# Fitting a minibinder to a bacterial UspA domain

A phenylalanine projects from a helix of this bacterial UspA domain-containing protein, offering a flat, nonpolar ring beside the edge of a β-sheet. An 85-residue minibinder is modelled against this surface. Every structure and binding outcome here is computed, and none is measured.

Target sequence: MYKRIMVPMDGSDLAERVLPHVHSFLEGFRPDSVVFVQVVEPAPVIFDDTAAISSSTSREKMIDYAQKVEEQRKSAAAEYLDGIVHRVKGEGVDLRSEVLVGRVAERLAEYIESQAMDMIIIATHGRSGISRWVRGSIAERVLSSSRVPVLMVRPDTGIKEQ

Starting binder: DDDDDEELIVRERDGGEKEYEFQLGDVEVRMSEDPERLEIALAAAAELAAFLRRERRGDDDEEDPEEEIRRSWRKVRRLARRLRR

This is the structural model for those sequences.
């Protein structure tokens, strides 16, 4: 019934604090699948608009370089997420990862809809850390566009509480 | 005082559609009104909240894990009854 869960990751140290909570959740709840998703920005294409020697060959090299940088960013994200998948245990749960390229809010909303995600679990540092894109407009966009529950897990920081 | 970790906010959007926001320990849930998804979201939140409570204690208390789950489920049932009205 509750089959497909998405866990967005942004590459920060917060992932280390999220994983035990996801692991425990998998043991108790037992969804069909969990996908860890990271959105990376595309590499900008840099042109020398003023160069008198700017040629079709130079443009081809710049485009090739931008594509190579983008592939490197995607590969790094894939390695990061693969490491997370290997550390999380979920007997009988399909654990996988996905790297998306583009703007975070747009790509996540599209992925949720196209993959029919049922629930989103997001780790946050309470009122600090990387939760800006998660607590703010992204969470509200997901709620307004898909009605998917968003569970925000705030690990107890204890000493650091304000 | 009582269970300060349990709060419920209901917002009504244009057109009468409701949005729920509630907190169960260190887990906050935001969702649109959907009775089937609400029940499952509450169950997931209860599991996560119970686990976070156990980690914070460091297992020194040796409290019965089933007892902690039942405690969380009492909170879930109260929330569910309030939301189904």

The binder's third strand pairs with the target's edge strand through backbone hydrogen bonds to target V150, M152 and R154. Its first helix lies across that phenylalanine, target F25, and nearby H21 and F29. Each trial makes substitutions in the working design, the best binder so far, and is compared with it.

## Trial 1: E47L/A49V/F51E/R54A

Q: Binder E47 touches target G28, and binder F51 rests against target H21 and S24. Binder A49 and R54 have no lasting contact. For predicted binding, is E47L/A49V/F51E/R54A an upgrade or a downgrade?

A: Neither; it is a sideways move, and the working design stays. Binder L47 reaches target F25 as well as G28, while binder E51 hydrogen-bonds to target S24 but leaves H21. A nonpolar contact gained at one position may offset one lost at the other.

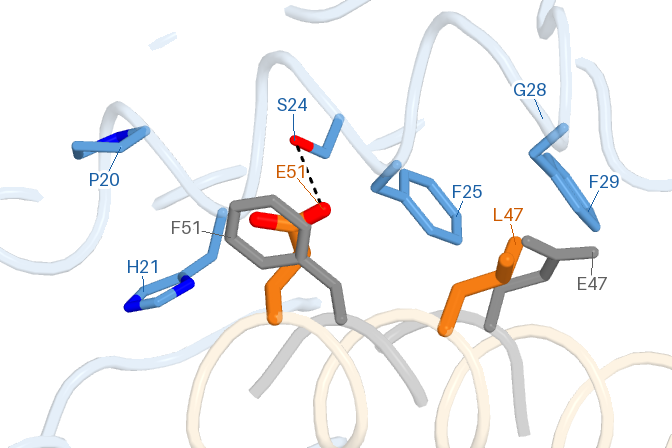
Binder F51E and E47L near target H21, S24, F25 and G28, with old side chains gray, new ones orange and target residues blue. In every panel, a dashed line is a polar contact in that particular model; only those that persist from model to model count as bonds in the text.

## Trial 2: I40D/A45I/E55T

Q: Binder I40 lies against target M1, Y2 and F29, binder A45 grazes target L151, and binder E55 meets target H21. Is I40D/A45I/E55T predicted to improve, impair or maintain binding?

A: It likely impairs binding severely, and is dropped. The variant has no reliable placement on the target. An aspartate among nonpolar neighbours is a plausible cause, since burying a charge strips away its water, but the other substitutions may contribute.

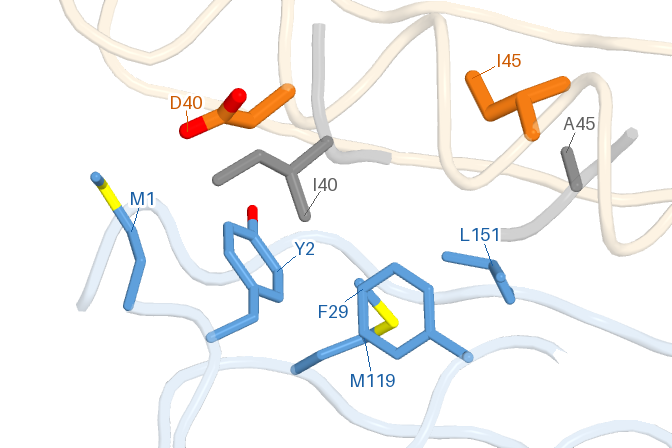
Binder I40D and A45I laid onto the earlier design's pose, near target Y2, F29, M119 and L151.

## Trial 3: F51L

Q: Binder F51 sets its ring against target H21 and S24. What is the likely effect of F51L alone?

A: A predicted gain in binding, so F51L enters the working design. The leucine touches target S24 and F25, and elsewhere binder R37 forms a salt bridge with target D118. A smaller side chain that is still nonpolar may let the helix settle more comfortably against target F25.

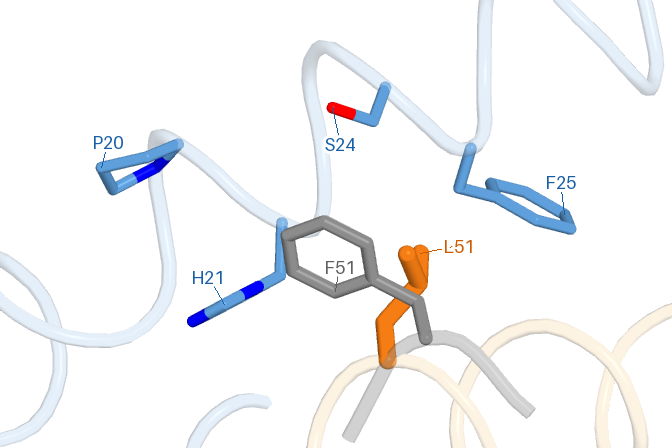
Binder F51L beside target H21, S24 and F25.

## Trial 4: L48M

Q: Binder L48 leans on target F25. Can L48M be expected to benefit engagement of the target?

A: No, it appears inconsequential and is not kept. The flexible methionine touches target H21 and V153 as well as F25. Binder D26 gains a salt bridge with target R154, while binder R37 loses its bridge to target D118. These changes may cancel, and touching more residues need not mean a better fit.

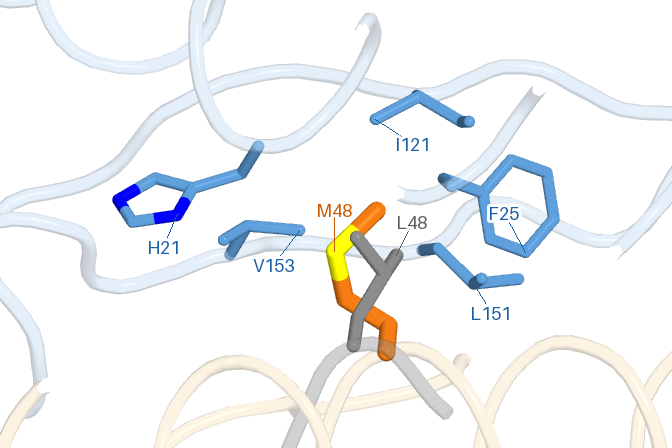
Binder L48M among target H21, F25, L151 and V153.

## Trial 5: E17D/E19N/A41G/L51F

Q: Binder E17 forms a salt bridge with target R147, and binder E19 brushes target L143. Binder A41 sits against target P149, and binder L51 against target S24 and F25. Do the predictions support prioritizing E17D/E19N/A41G/L51F?

A: No, set it aside; predicted binding falls sharply, and the model cannot settle on a complex. L51F reverses the gain of trial 3, but probably does not explain the whole loss, since the starting binder docks with F51. Glycine may loosen the helix at target P149, and the shorter aspartate may fall short of target R147.

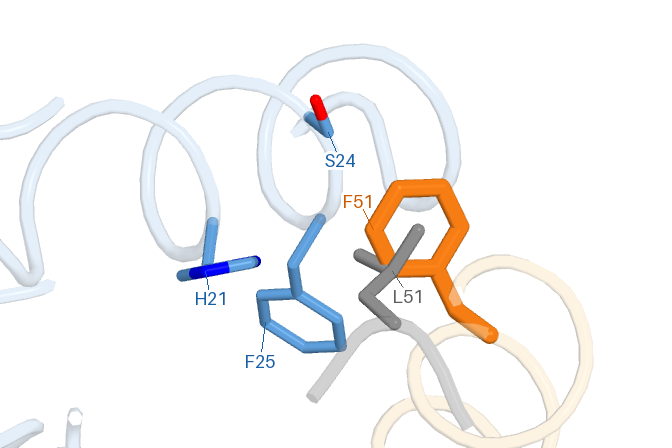
Binder L51F near target H21, S24 and F25.

## Trial 6: V27W/R37L/A44F/E47T

Q: Binder V27 touches target L151, and binder R37 meets target D118 and P149. Binder A44 nestles among target F25, F29 and M119, and binder E47 now touches target F25. For predicted binding, is V27W/R37L/A44F/E47T an upgrade or a downgrade?

A: A large downgrade, with no trustworthy binding arrangement, so it is discarded. Large rings replace small side chains at binder positions 27 and 44, which could crowd the interface. Leucine also cannot form the salt bridge to target D118. The trial does not separate these effects.

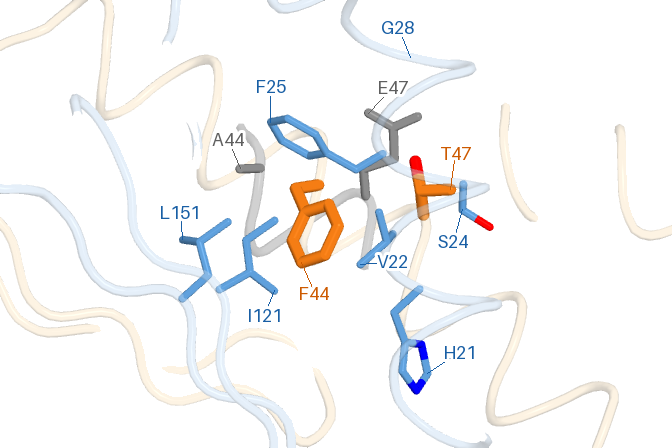
Binder A44F and E47T near target S24, F25, G28 and L151.

## Trial 7: A44D

Q: The methyl group of binder A44 faces target F25, F29 and M119. Is A44D alone predicted to improve, impair or maintain binding?

A: It likely impairs binding severely, and alanine stays. No convincing complex emerges, and this time a single substitution is responsible. The aromatic rings and methionine offer a carboxylate no good partner, and the space probably suits something both small and nonpolar.

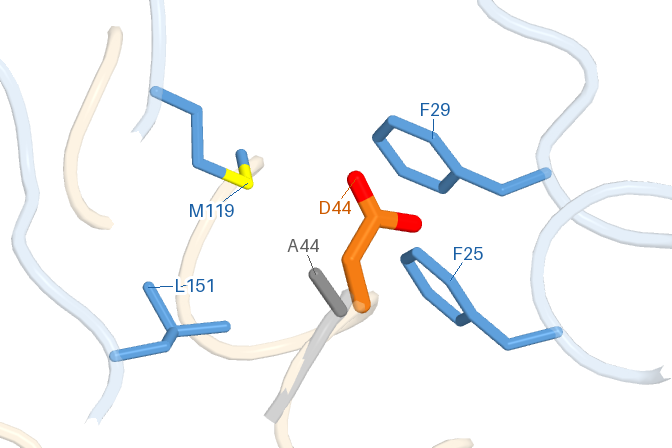
Binder A44D laid onto the earlier design's pose, among target F25, F29, M119 and L151.

## Trial 8: V27N/V29N/E47R/L51I

Q: Binder V27 and V29 both cover target L151. Binder E47 and L51 touch target F25, with L51 also meeting target S24. What is the likely effect of V27N/V29N/E47R/L51I?

A: A large predicted loss, with the binder's position left uncertain, so the working design stands. Valine favors β-strands and shields nonpolar neighbours, whereas asparagine does both poorly. The strand substitutions are therefore the natural suspects, though E47R and L51I cannot be judged separately.

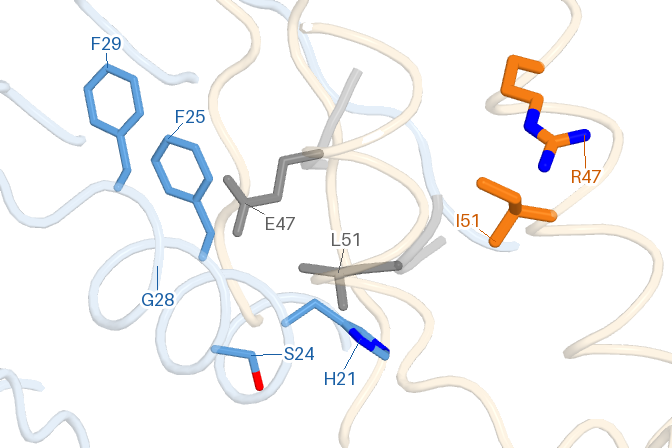
Binder E47R and L51I laid onto the earlier design's pose, near target S24, F25, G28 and F29.

## Trial 9: R30Y/R37Q/E55K

Q: Binder R30 lies across target L143 and M152 while its backbone bonds to target V150. Binder R37 pairs with target D118 and touches P149, and binder E55 hydrogen-bonds to target H21. Can R30Y/R37Q/E55K be expected to benefit engagement?

A: No, it is predicted to be detrimental and is not kept. Binder Y30 preserves the backbone bond but trades target L143 for A139. Binder Q37 and K55 still touch target P149 and H21 respectively, without the salt bridge or the hydrogen bond. Binder S32 and I40 also lose contact with target R147 and F29 respectively. Several small losses probably add up.

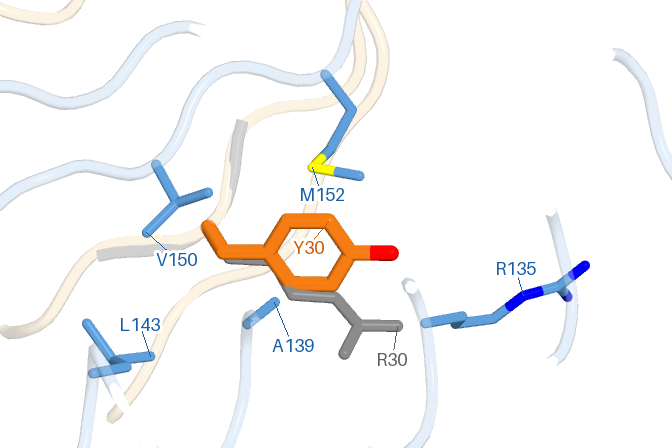
Binder R30Y near target A139, L143, V150 and M152.

## Trial 10: E28T/I40F/E47R/L48M

Q: Binder E28 pairs with target M152 through the backbone and also rests against it. Binder I40 touches target Y2 and F29, while binder E47 and L48 touch target F25. Do the predictions support prioritizing E28T/I40F/E47R/L48M?

A: Yes; predicted binding rises, and all four substitutions join the working design. Binder F40 reaches target K3, I5, F29, D118 and M119. Binder R47 stretches over target F25, G28 and F29 and hydrogen-bonds to the backbone of target S24 and F25. Binder T28 keeps the strand pairing, and binder M48 repeats its contacts from trial 4. Elsewhere, binder R30 gains hydrogen bonds to the backbone of target L143 and S146.

The ring may fill a broad recess, and arginine suits the exposed carbonyls near a helix end. Neither is tested alone, so the credit belongs to the set.

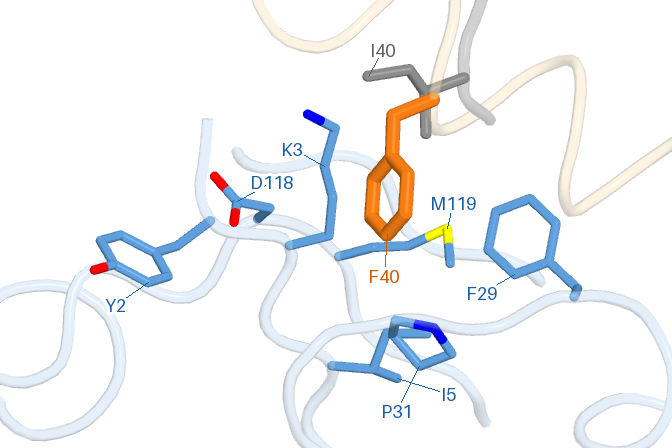
Binder I40F among target K3, I5, F29, D118 and M119.

## Trial 11: R56Q

Q: Binder R56 touches target D156 and lies close to target R154, another positive charge. For predicted binding, is R56Q an upgrade or a downgrade?

A: Neither, so arginine stays. The glutamine removes the like-charge pairing and hydrogen-bonds to target T157, while binder R47 loses its bond to target S24. Water may already screen the repulsion at this edge of the interface, leaving little to gain.

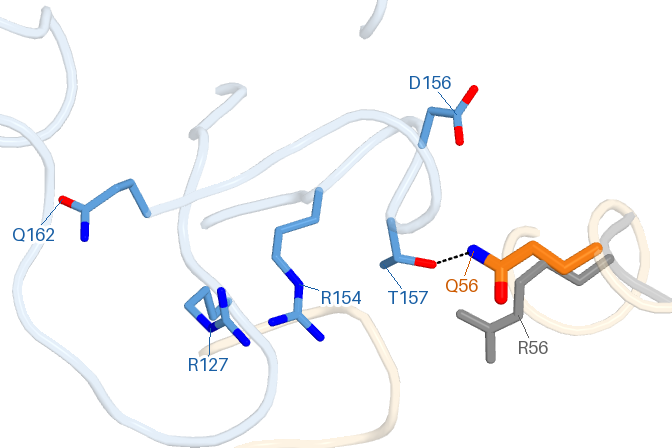
Binder R56Q near target R154, D156 and T157.

## Trial 12: A44I/R47Q

Q: Binder A44 faces target F25, F29 and M119. Binder R47 spans target F25, G28 and F29 and bonds to the target helix backbone. Is A44I/R47Q predicted to improve, impair or maintain binding?

A: It likely impairs binding severely, and is dropped. Binder I44 keeps alanine's neighbours and adds target L151, but binder Q47 touches only target F25 and makes neither of arginine's hydrogen bonds. Binder R30 also loses bonds to the target backbone. The branched isoleucine may wedge the helix out of place, although losing arginine could matter as well.

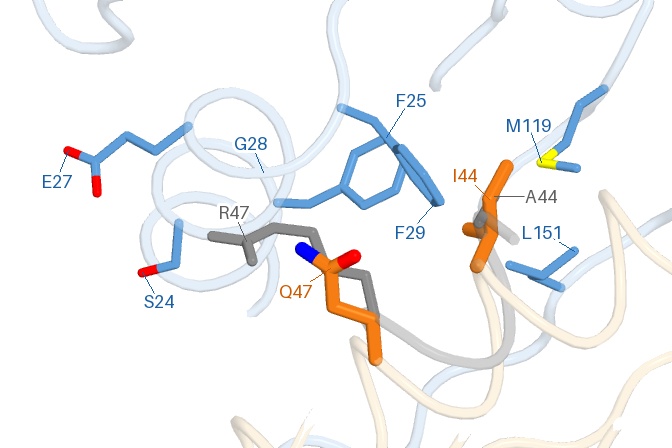
Binder A44I and R47Q near target S24, F25, F29, M119 and L151.

## Trial 13: L51Q

Q: Binder L51 rests against target S24 and F25. What is the likely effect of L51Q?

A: A large predicted loss, so leucine stays. The glutamine touches only target S24. Contacts shift along the binder helix too, with A44 leaving target F29 and both R37 and F40 leaving target D118. Leucine's nonpolar tip probably helps seat the helix. Polarity is not always so costly here, since trial 1 tolerates glutamate, but that variant has a leucine at binder position 47 touching target F25.

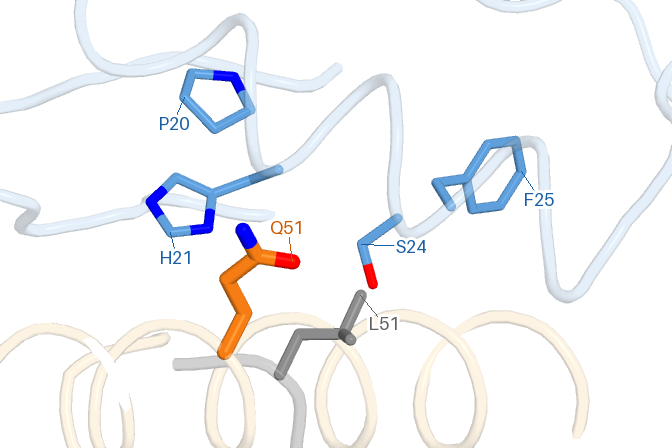
Binder L51Q beside target H21, S24 and F25.

## Trial 14: V29I/S32P/L52M

Q: Binder V29 touches target L151, binder S32 hydrogen-bonds to the backbone of target R147, and binder L52 meets target H21. Can V29I/S32P/L52M be expected to benefit engagement?

A: Yes, it is predicted to be beneficial, and all three are carried forward. Binder I29 extends to target P149, binder M52 adds target V153, and binder M48 now reaches target L151. Binder P32 rests against target R147 without the hydrogen bond. Binder R30 loses its bonds to the backbone of target L143, S146 and V148, so those appear dispensable. Fuller nonpolar packing may outweigh these losses, though no substitution is isolated.

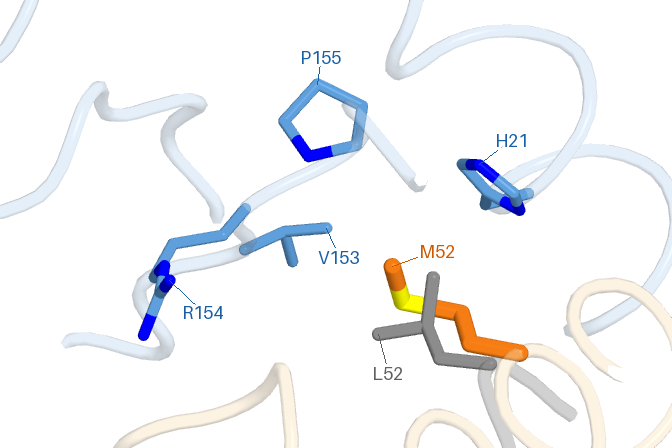
Binder L52M near target H21, V153 and P155.

## Trial 15: E6A/I69V

Q: Binder E6, in the first strand, and binder I69, in the second helix, make no lasting contact with the target. Do the predictions support prioritizing E6A/I69V?

A: Yes; predicted binding rises, and both enter the working design. Neither new residue contacts the target. Binder F40 regains target D118, and binder R47 moves its hydrogen bond from the backbone of target F25 to that of G28. These small shifts do not clearly explain the gain.

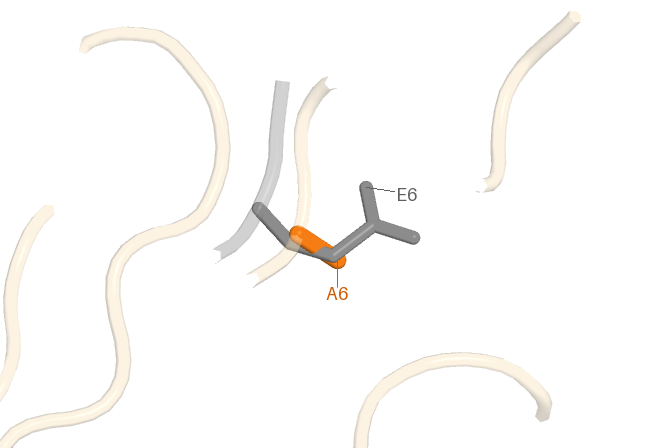
Binder E6A, with no target residue close enough to be drawn.

## The resulting design

The best design overall carries E6A/E28T/V29I/S32P/I40F/E47R/L48M/F51L/L52M/I69V. Its interface is modelled with confidence, and its predicted binding is far better than that of the starting binder.

Final binder: DDDDDAELIVRERDGGEKEYEFQLGDVTIRMPEDPERLEFALAAAARMAALMRRERRGDDDEEDPEEEVRRSWRKVRRLARRLRR

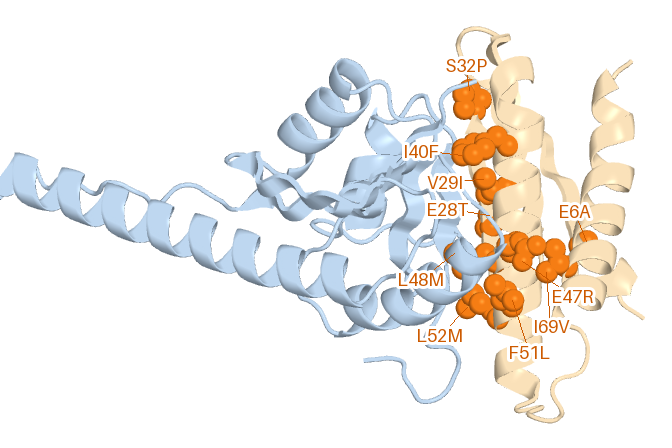
The final complex, with the target pale blue, the binder pale orange and the side chains that differ from the start shown as orange spheres.

## What this target wants from a binder

The predictions favor a strand that extends the target's sheet, with binder positions 26, 28 and 30 bonding to the backbone of target R154, M152 and V150. Between them, binder positions 27 and 29 suit nonpolar, strand-forming residues such as valine and isoleucine over target L151.

Along the binder helix, the clearest single-substitution evidence favors alanine over aspartate at position 44, facing target F25, F29 and M119. At position 51, beside target S24 and F25, it favors leucine over phenylalanine or glutamine.

Combined substitutions support phenylalanine at binder position 40, near target I5 and M119, and methionine at binder position 52, against target H21 and V153. Binder position 48 accepts leucine or methionine. Around this nonpolar core, the favored designs place binder R37 by target D118, binder R47 by the backbone near target G28, and binder E55 by target H21.

Above all, the predictions argue against charge at binder position 44 and glutamine at 51. With less certainty, they disfavor bulk at binder positions 27 and 44, asparagine at 27 and 29, aspartate at 40 and glycine at 41.